Shaping a minibinder against a VapC toxin

The starting design is a 73-residue minibinder that rests its second and third helices against its target, a VapC family toxin from a type II toxin-antitoxin system of the Rhizobium/Agrobacterium group. All structures and outcomes here are computed predictions, untested by experiment.

Target sequence: MRRIVVDTNVFVRALVKEASEHGRIAEALLSSATLVVTPTVLLEGEWVMRGIMKISRQTINQLLSAALEISAFEFEQHTSVAVAVRAHAAGMDFADALHVSLTAADETFLTFDKGLVKLAQKHMNSVSVELAS

Starting binder: MSEELLELIKSVFRRVWKENADKYGIDPNDADKYISDFVEYALRIAELEGKPLTEENIAFYAEVRLAFQFDFQ

On the binder's helix 2, D37 forms a salt bridge with target R24, and E49 hydrogen-bonds to target S56 and T59. Helix 3 and the tail after it lay V64, F68 and F72 across a nonpolar patch formed by target V48, I52 and M53.

The first variant, V64->G, removes a helix 3 side chain that rests against target M53 and K54. Introduce it and what you get is an improvement in predicted binding. Glycine only grazes target I52 and M53, while binder Y41 gains a contact with M53. Losing the side chain may let the helix settle more comfortably. This becomes the working design.

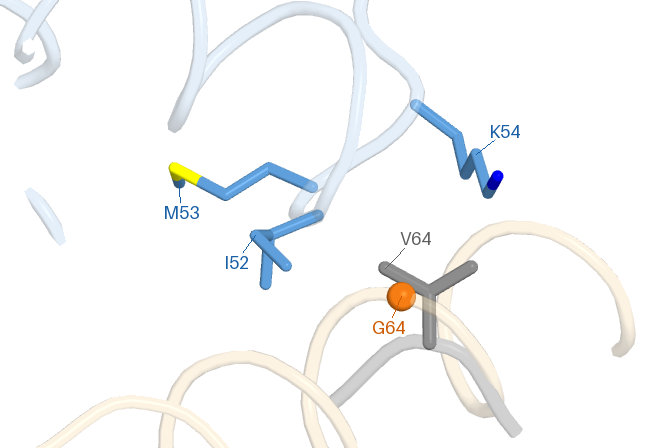
V64->G beside target I52, M53 and K54, with the old side chain in gray, the new residue in orange and target residues in blue. Dashes in these pictures mark polar contacts in a single prediction; the text goes by what most predictions agree on, which may be fewer bonds.

G64->I puts a branched side chain where glycine skims target I52 and M53. Binding-wise, the variant is predicted to be badly impaired. Isoleucine reaches target M53 and K54, but binder Y41 loses M53 and binder F68 loses I52, suggesting that the bulk disturbs neighboring packing. Glycine stays.

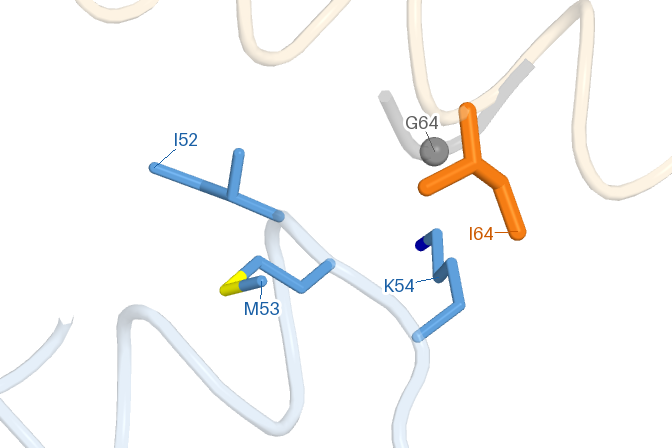
G64->I beside target I52, M53 and K54.

F72->Y adds a hydroxyl to the tail's ring, which lies against target W47 and V48. When introduced into this binder, it improves modelled binding. Tyrosine keeps both contacts and hydrogen-bonds to target E44, so it probably suits a spot where nonpolar surface meets an acidic group. The edit is kept.

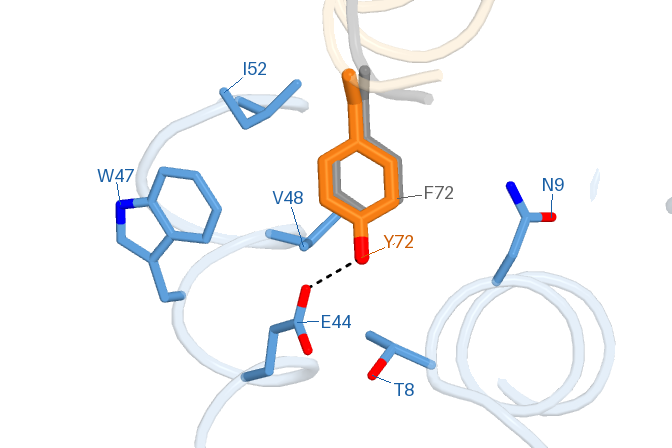
F72->Y among target N9, E44, W47 and V48.

Y41->N/E49->R/F60->W/Q73->L changes residues that touch, respectively, target E18 and M53, S56 and T59, K54, and (faintly) N9 and R13. Introduce these edits and you get a steep decline in predicted binding. The binder cannot be placed reliably, so its new contacts are unknown. Losing E49's hydrogen bonds is one plausible cause, and the working design stands.

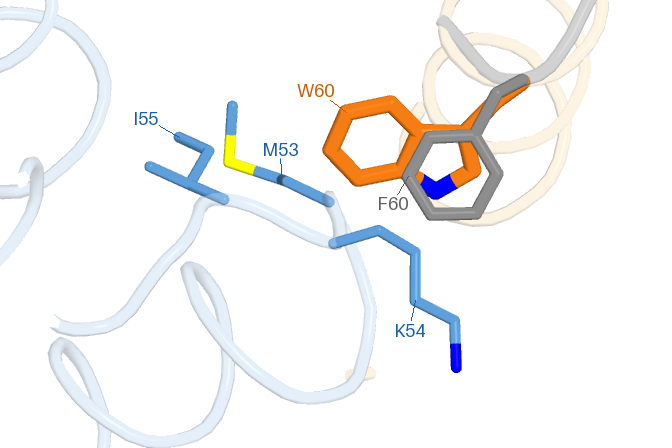
F60->W near target M53, K54 and I55, with the variant overlaid on the earlier design's pose.

In F13->Y/I45->M/R65->L, the old F13 has no lasting target contact, I45 brushes target V16 and I55, and R65 bonds to target E18 through a salt bridge and to the A19 backbone through a hydrogen bond. Binding-wise, the variant is predicted to be improved. Methionine sits against target I55, leucine leans on target E18, and binder F68 gains target V12. Better packing may outweigh the lost polar bonds, though no single edit can take the credit. All three carry forward.

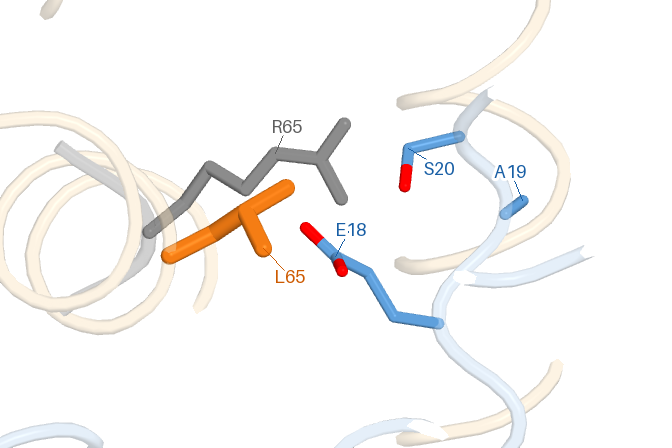
R65->L beside target E18, A19 and S20.

Next comes E7->Q/Y41->N/M45->A/D71->G. Binder Y41 by now only skims target V16, E18, A19 and M53, M45 touches target I55, and E7 and D71 have no consistent partner on the target. When introduced together, the edits improve computed binding. Asparagine nestles against target A19 and hydrogen-bonds to its backbone, alanine gives up I55, and binder Y72 gains target N9. The new hydrogen bond may help, but its share is not isolated. All four edits join the working design.

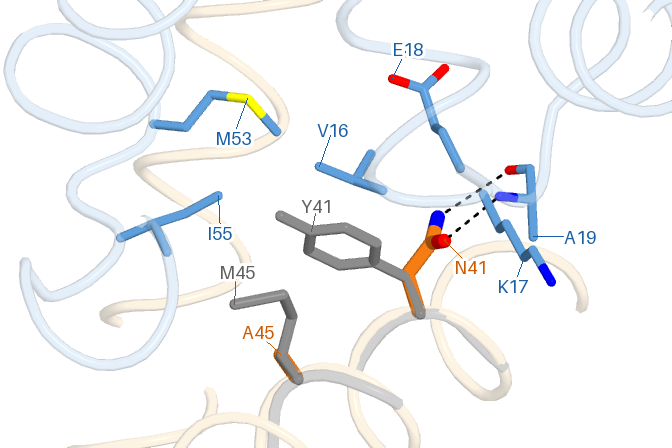
Y41->N/M45->A near target V16, E18, A19, M53 and I55.

N41->S/R44->V/Q69->L replaces residues that hydrogen-bond to the target's A19 backbone, K17 backbone and E18, respectively. Introduce this set and what you get is a large drop in predicted binding. No dependable bound arrangement emerges. Valine and leucine side chains cannot make hydrogen bonds, which likely loosens the hold on this target loop. The set is dropped.

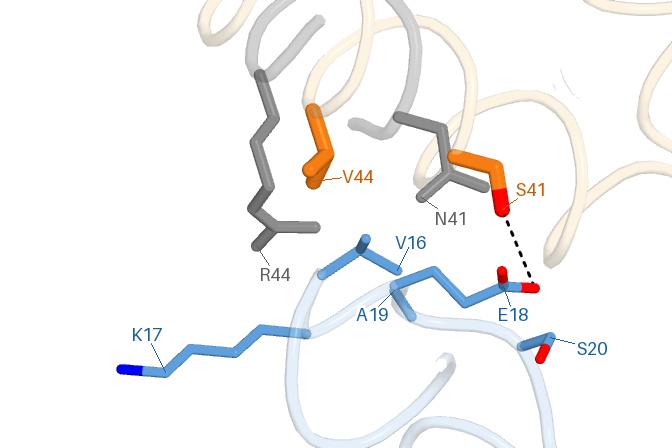
N41->S/R44->V along the target stretch from V16 to S20.

D37->E/L48->V/E49->K/Q69->L alters D37's salt bridge partner chemistry at target R24, along with L48, whose backbone bonds to target T59, E49 at target S56 and T59, and Q69 at target E18. Binding-wise, the variant is expected to be severely impaired. Its placement is too uncertain to read contacts from. Reversing the charge at binder position 49 is one suspect among several, and none of the edits is kept.

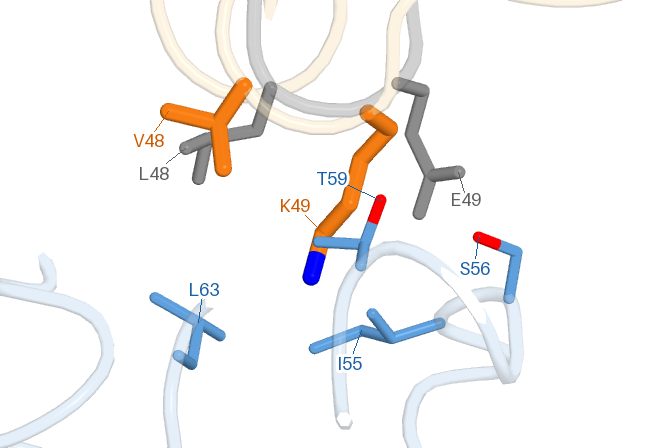
L48->V/E49->K near target I55, S56, T59 and L63, superimposed on the earlier design's pose.

Q69->I swaps out the helix 3 glutamine that hydrogen-bonds to target E18. When introduced into this binder, it impairs predicted binding. Isoleucine makes only glancing contact with target R13 and E18, and a nonpolar group is probably a poor partner for these charged residues. Glutamine stays.

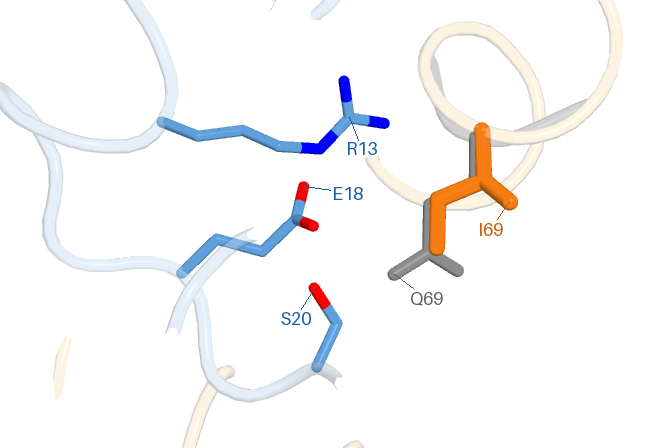
Q69->I beside target R13, E18 and S20.

D37->S changes the helix 2 aspartate that touches target A19 and pairs with target R24. Introduce it and you get a sharp decline in modelled binding. Serine loses the salt bridge and scarcely reaches A19. Since this edit comes alone, it suggests that the charge pair is an important anchor. Aspartate is retained.

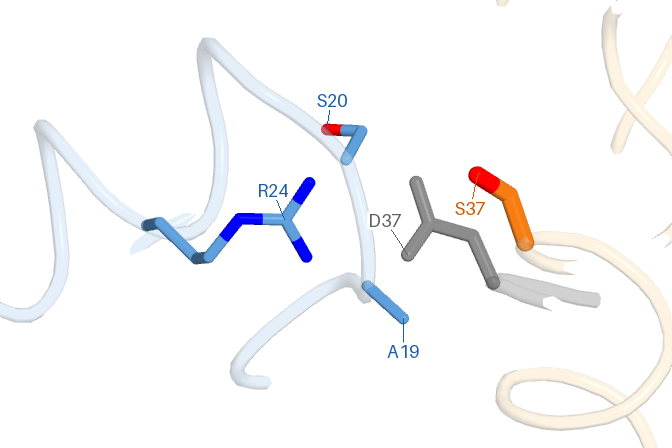
D37->S beside target A19, S20 and R24.

L48->F/E49->I/F60->Y/F68->E edits the helix 2 pair at target S56 and T59, the ring on target K54, and F68, which lies among target V12, R13, E18, V48 and M53. Binding-wise, the variant is predicted to be greatly impaired, and it has no trustworthy pose. Putting a charge into F68's largely nonpolar surroundings is likely costly, though the other edits may contribute. The working design is unchanged.

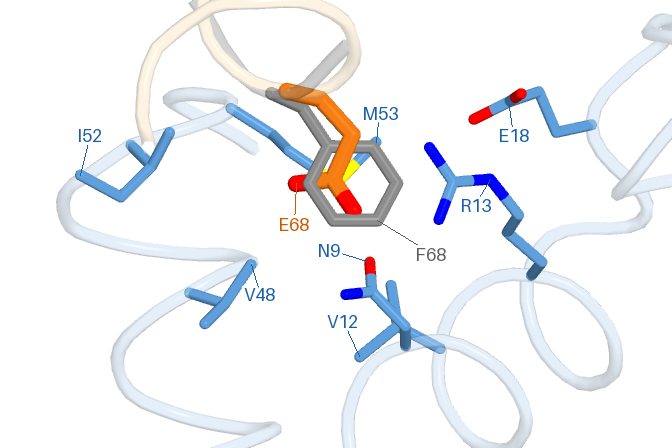
F68->E among target V12, R13, E18, V48 and M53, overlaid on the earlier design's pose.

E40->P/E49->K/F68->I/Y72->L replaces E40, which touches target A19, E49 at target S56 and T59, and the two rings that flank target V48. When introduced into this binder, the set strongly impairs computed binding. The complex is too uncertain to inspect. Proline could distort helix 2, and the aliphatic replacements may cover less surface than the rings. These edits are set aside.

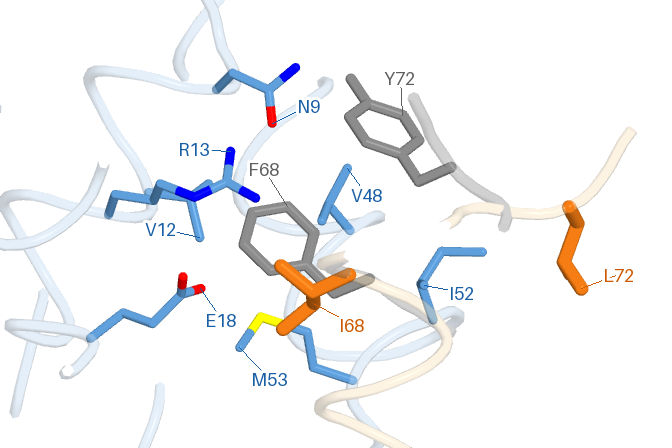
F68->I/Y72->L near target N9, V12, V48, I52 and M53, placed on the earlier design's pose.

G64->I returns, now in the current working design, where glycine still lightly touches target I52 and M53. Introduce it and what you get is a large loss of predicted binding. This time no reliable pose is found, which is consistent with too little room beside the helix. Glycine remains.

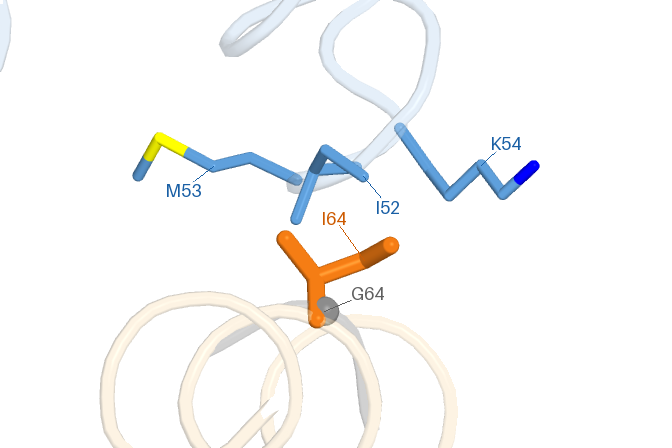
G64->I beside target I52, M53 and K54, superimposed on the earlier design's pose.

N41->F/G64->I/Y72->F changes the asparagine bonded to target A19, the glycine facing target I52 and M53, and the tyrosine bonded to target E44. Binding-wise, the variant is modelled as heavily impaired, with no clear placement. Isoleucine at binder position 64 could explain this alone, and neither phenylalanine can supply the hydrogen bond it replaces. Nothing carries forward.

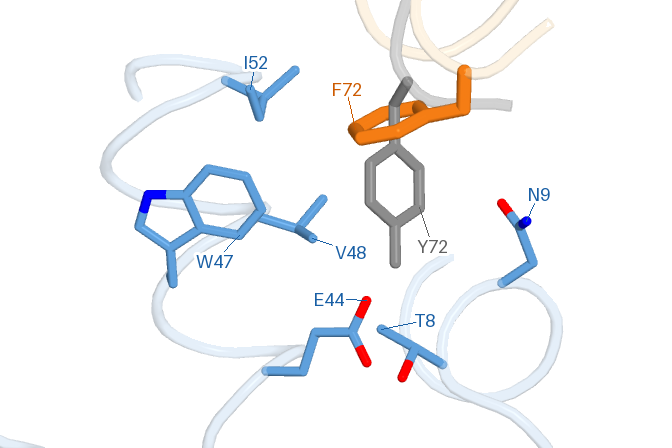
Y72->F among target N9, E44, W47 and V48, overlaid on the earlier design's pose.

N41->Y/R44->D/E49->W edits helix 2 residues that hydrogen-bond to the target backbone at A19, K17 and S56. When introduced together, the edits greatly impair predicted binding. New contacts cannot be assigned with confidence, but disrupting polar attachments along the helix is a likely cause. The working design is kept.

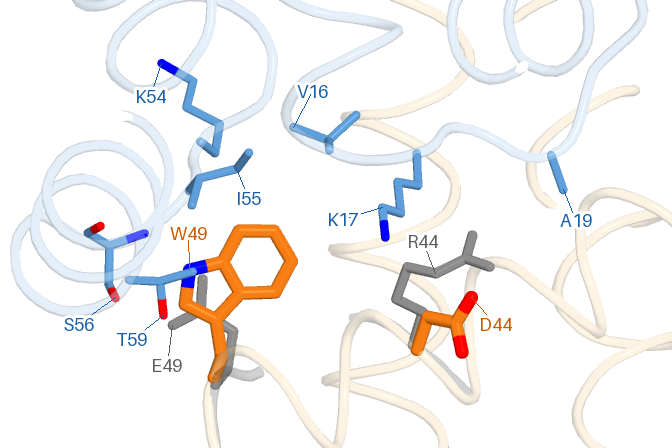
R44->D/E49->W near target V16, K17, S56 and T59, placed on the earlier design's pose.

G64->V restores the starting residue where glycine brushes target I52 and M53. Introduce it and you get a steep fall in expected binding. No convincing pose appears. Like isoleucine, valine branches close to the backbone and probably crowds the target, so glycine stays.

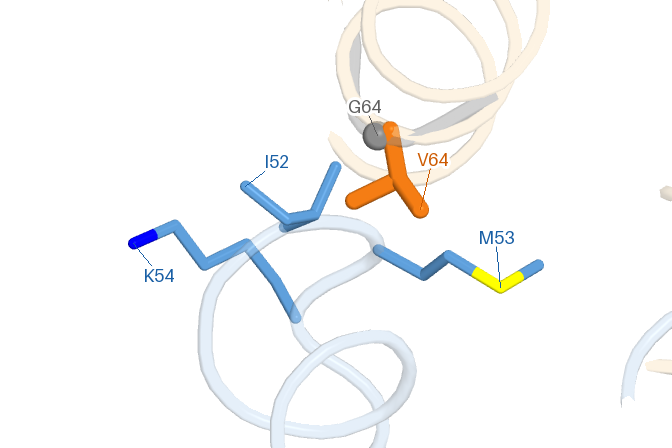
G64->V beside target I52, M53 and K54, superimposed on the earlier design's pose.

The best design overall carries E7->Q/F13->Y/Y41->N/I45->A/V64->G/R65->L/D71->G/F72->Y. It is predicted to bind far better than the start, and its interface is modelled with confidence.

Final binder: MSEELLQLIKSVYRRVWKENADKYGIDPNDADKYISDFVENALRAAELEGKPLTEENIAFYAEGLLAFQFGYQ

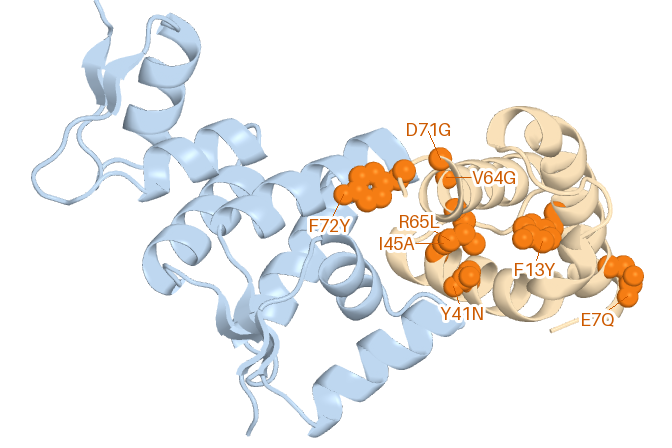
The whole final complex, with the target in pale blue, the binder in pale orange and side chains that differ from the start as orange spheres.

Against this target, the predictions favor polar anchors around an aromatic center. Single edits give the clearest guidance: aspartate at binder position 37 to pair with target R24, glycine at 64 facing target I52 and M53, glutamine at 69 to hydrogen-bond to target E18, and tyrosine at 72 to cover target W47 and V48 while reaching E44.

Contacts and grouped edits lend more tentative support to binder N41 and R44 as hydrogen-bond partners for the target's K17 to A19 loop, E49 for target S56 and T59, and the rings of F60 on target K54 and F68 on the nonpolar patch. Binder position 65 can do without its salt bridge, at least alongside the accompanying edits. The predictions disfavor valine or isoleucine at 64, losing the charge at 37, a nonpolar branched residue at 69, and replacing several of the anchors at once.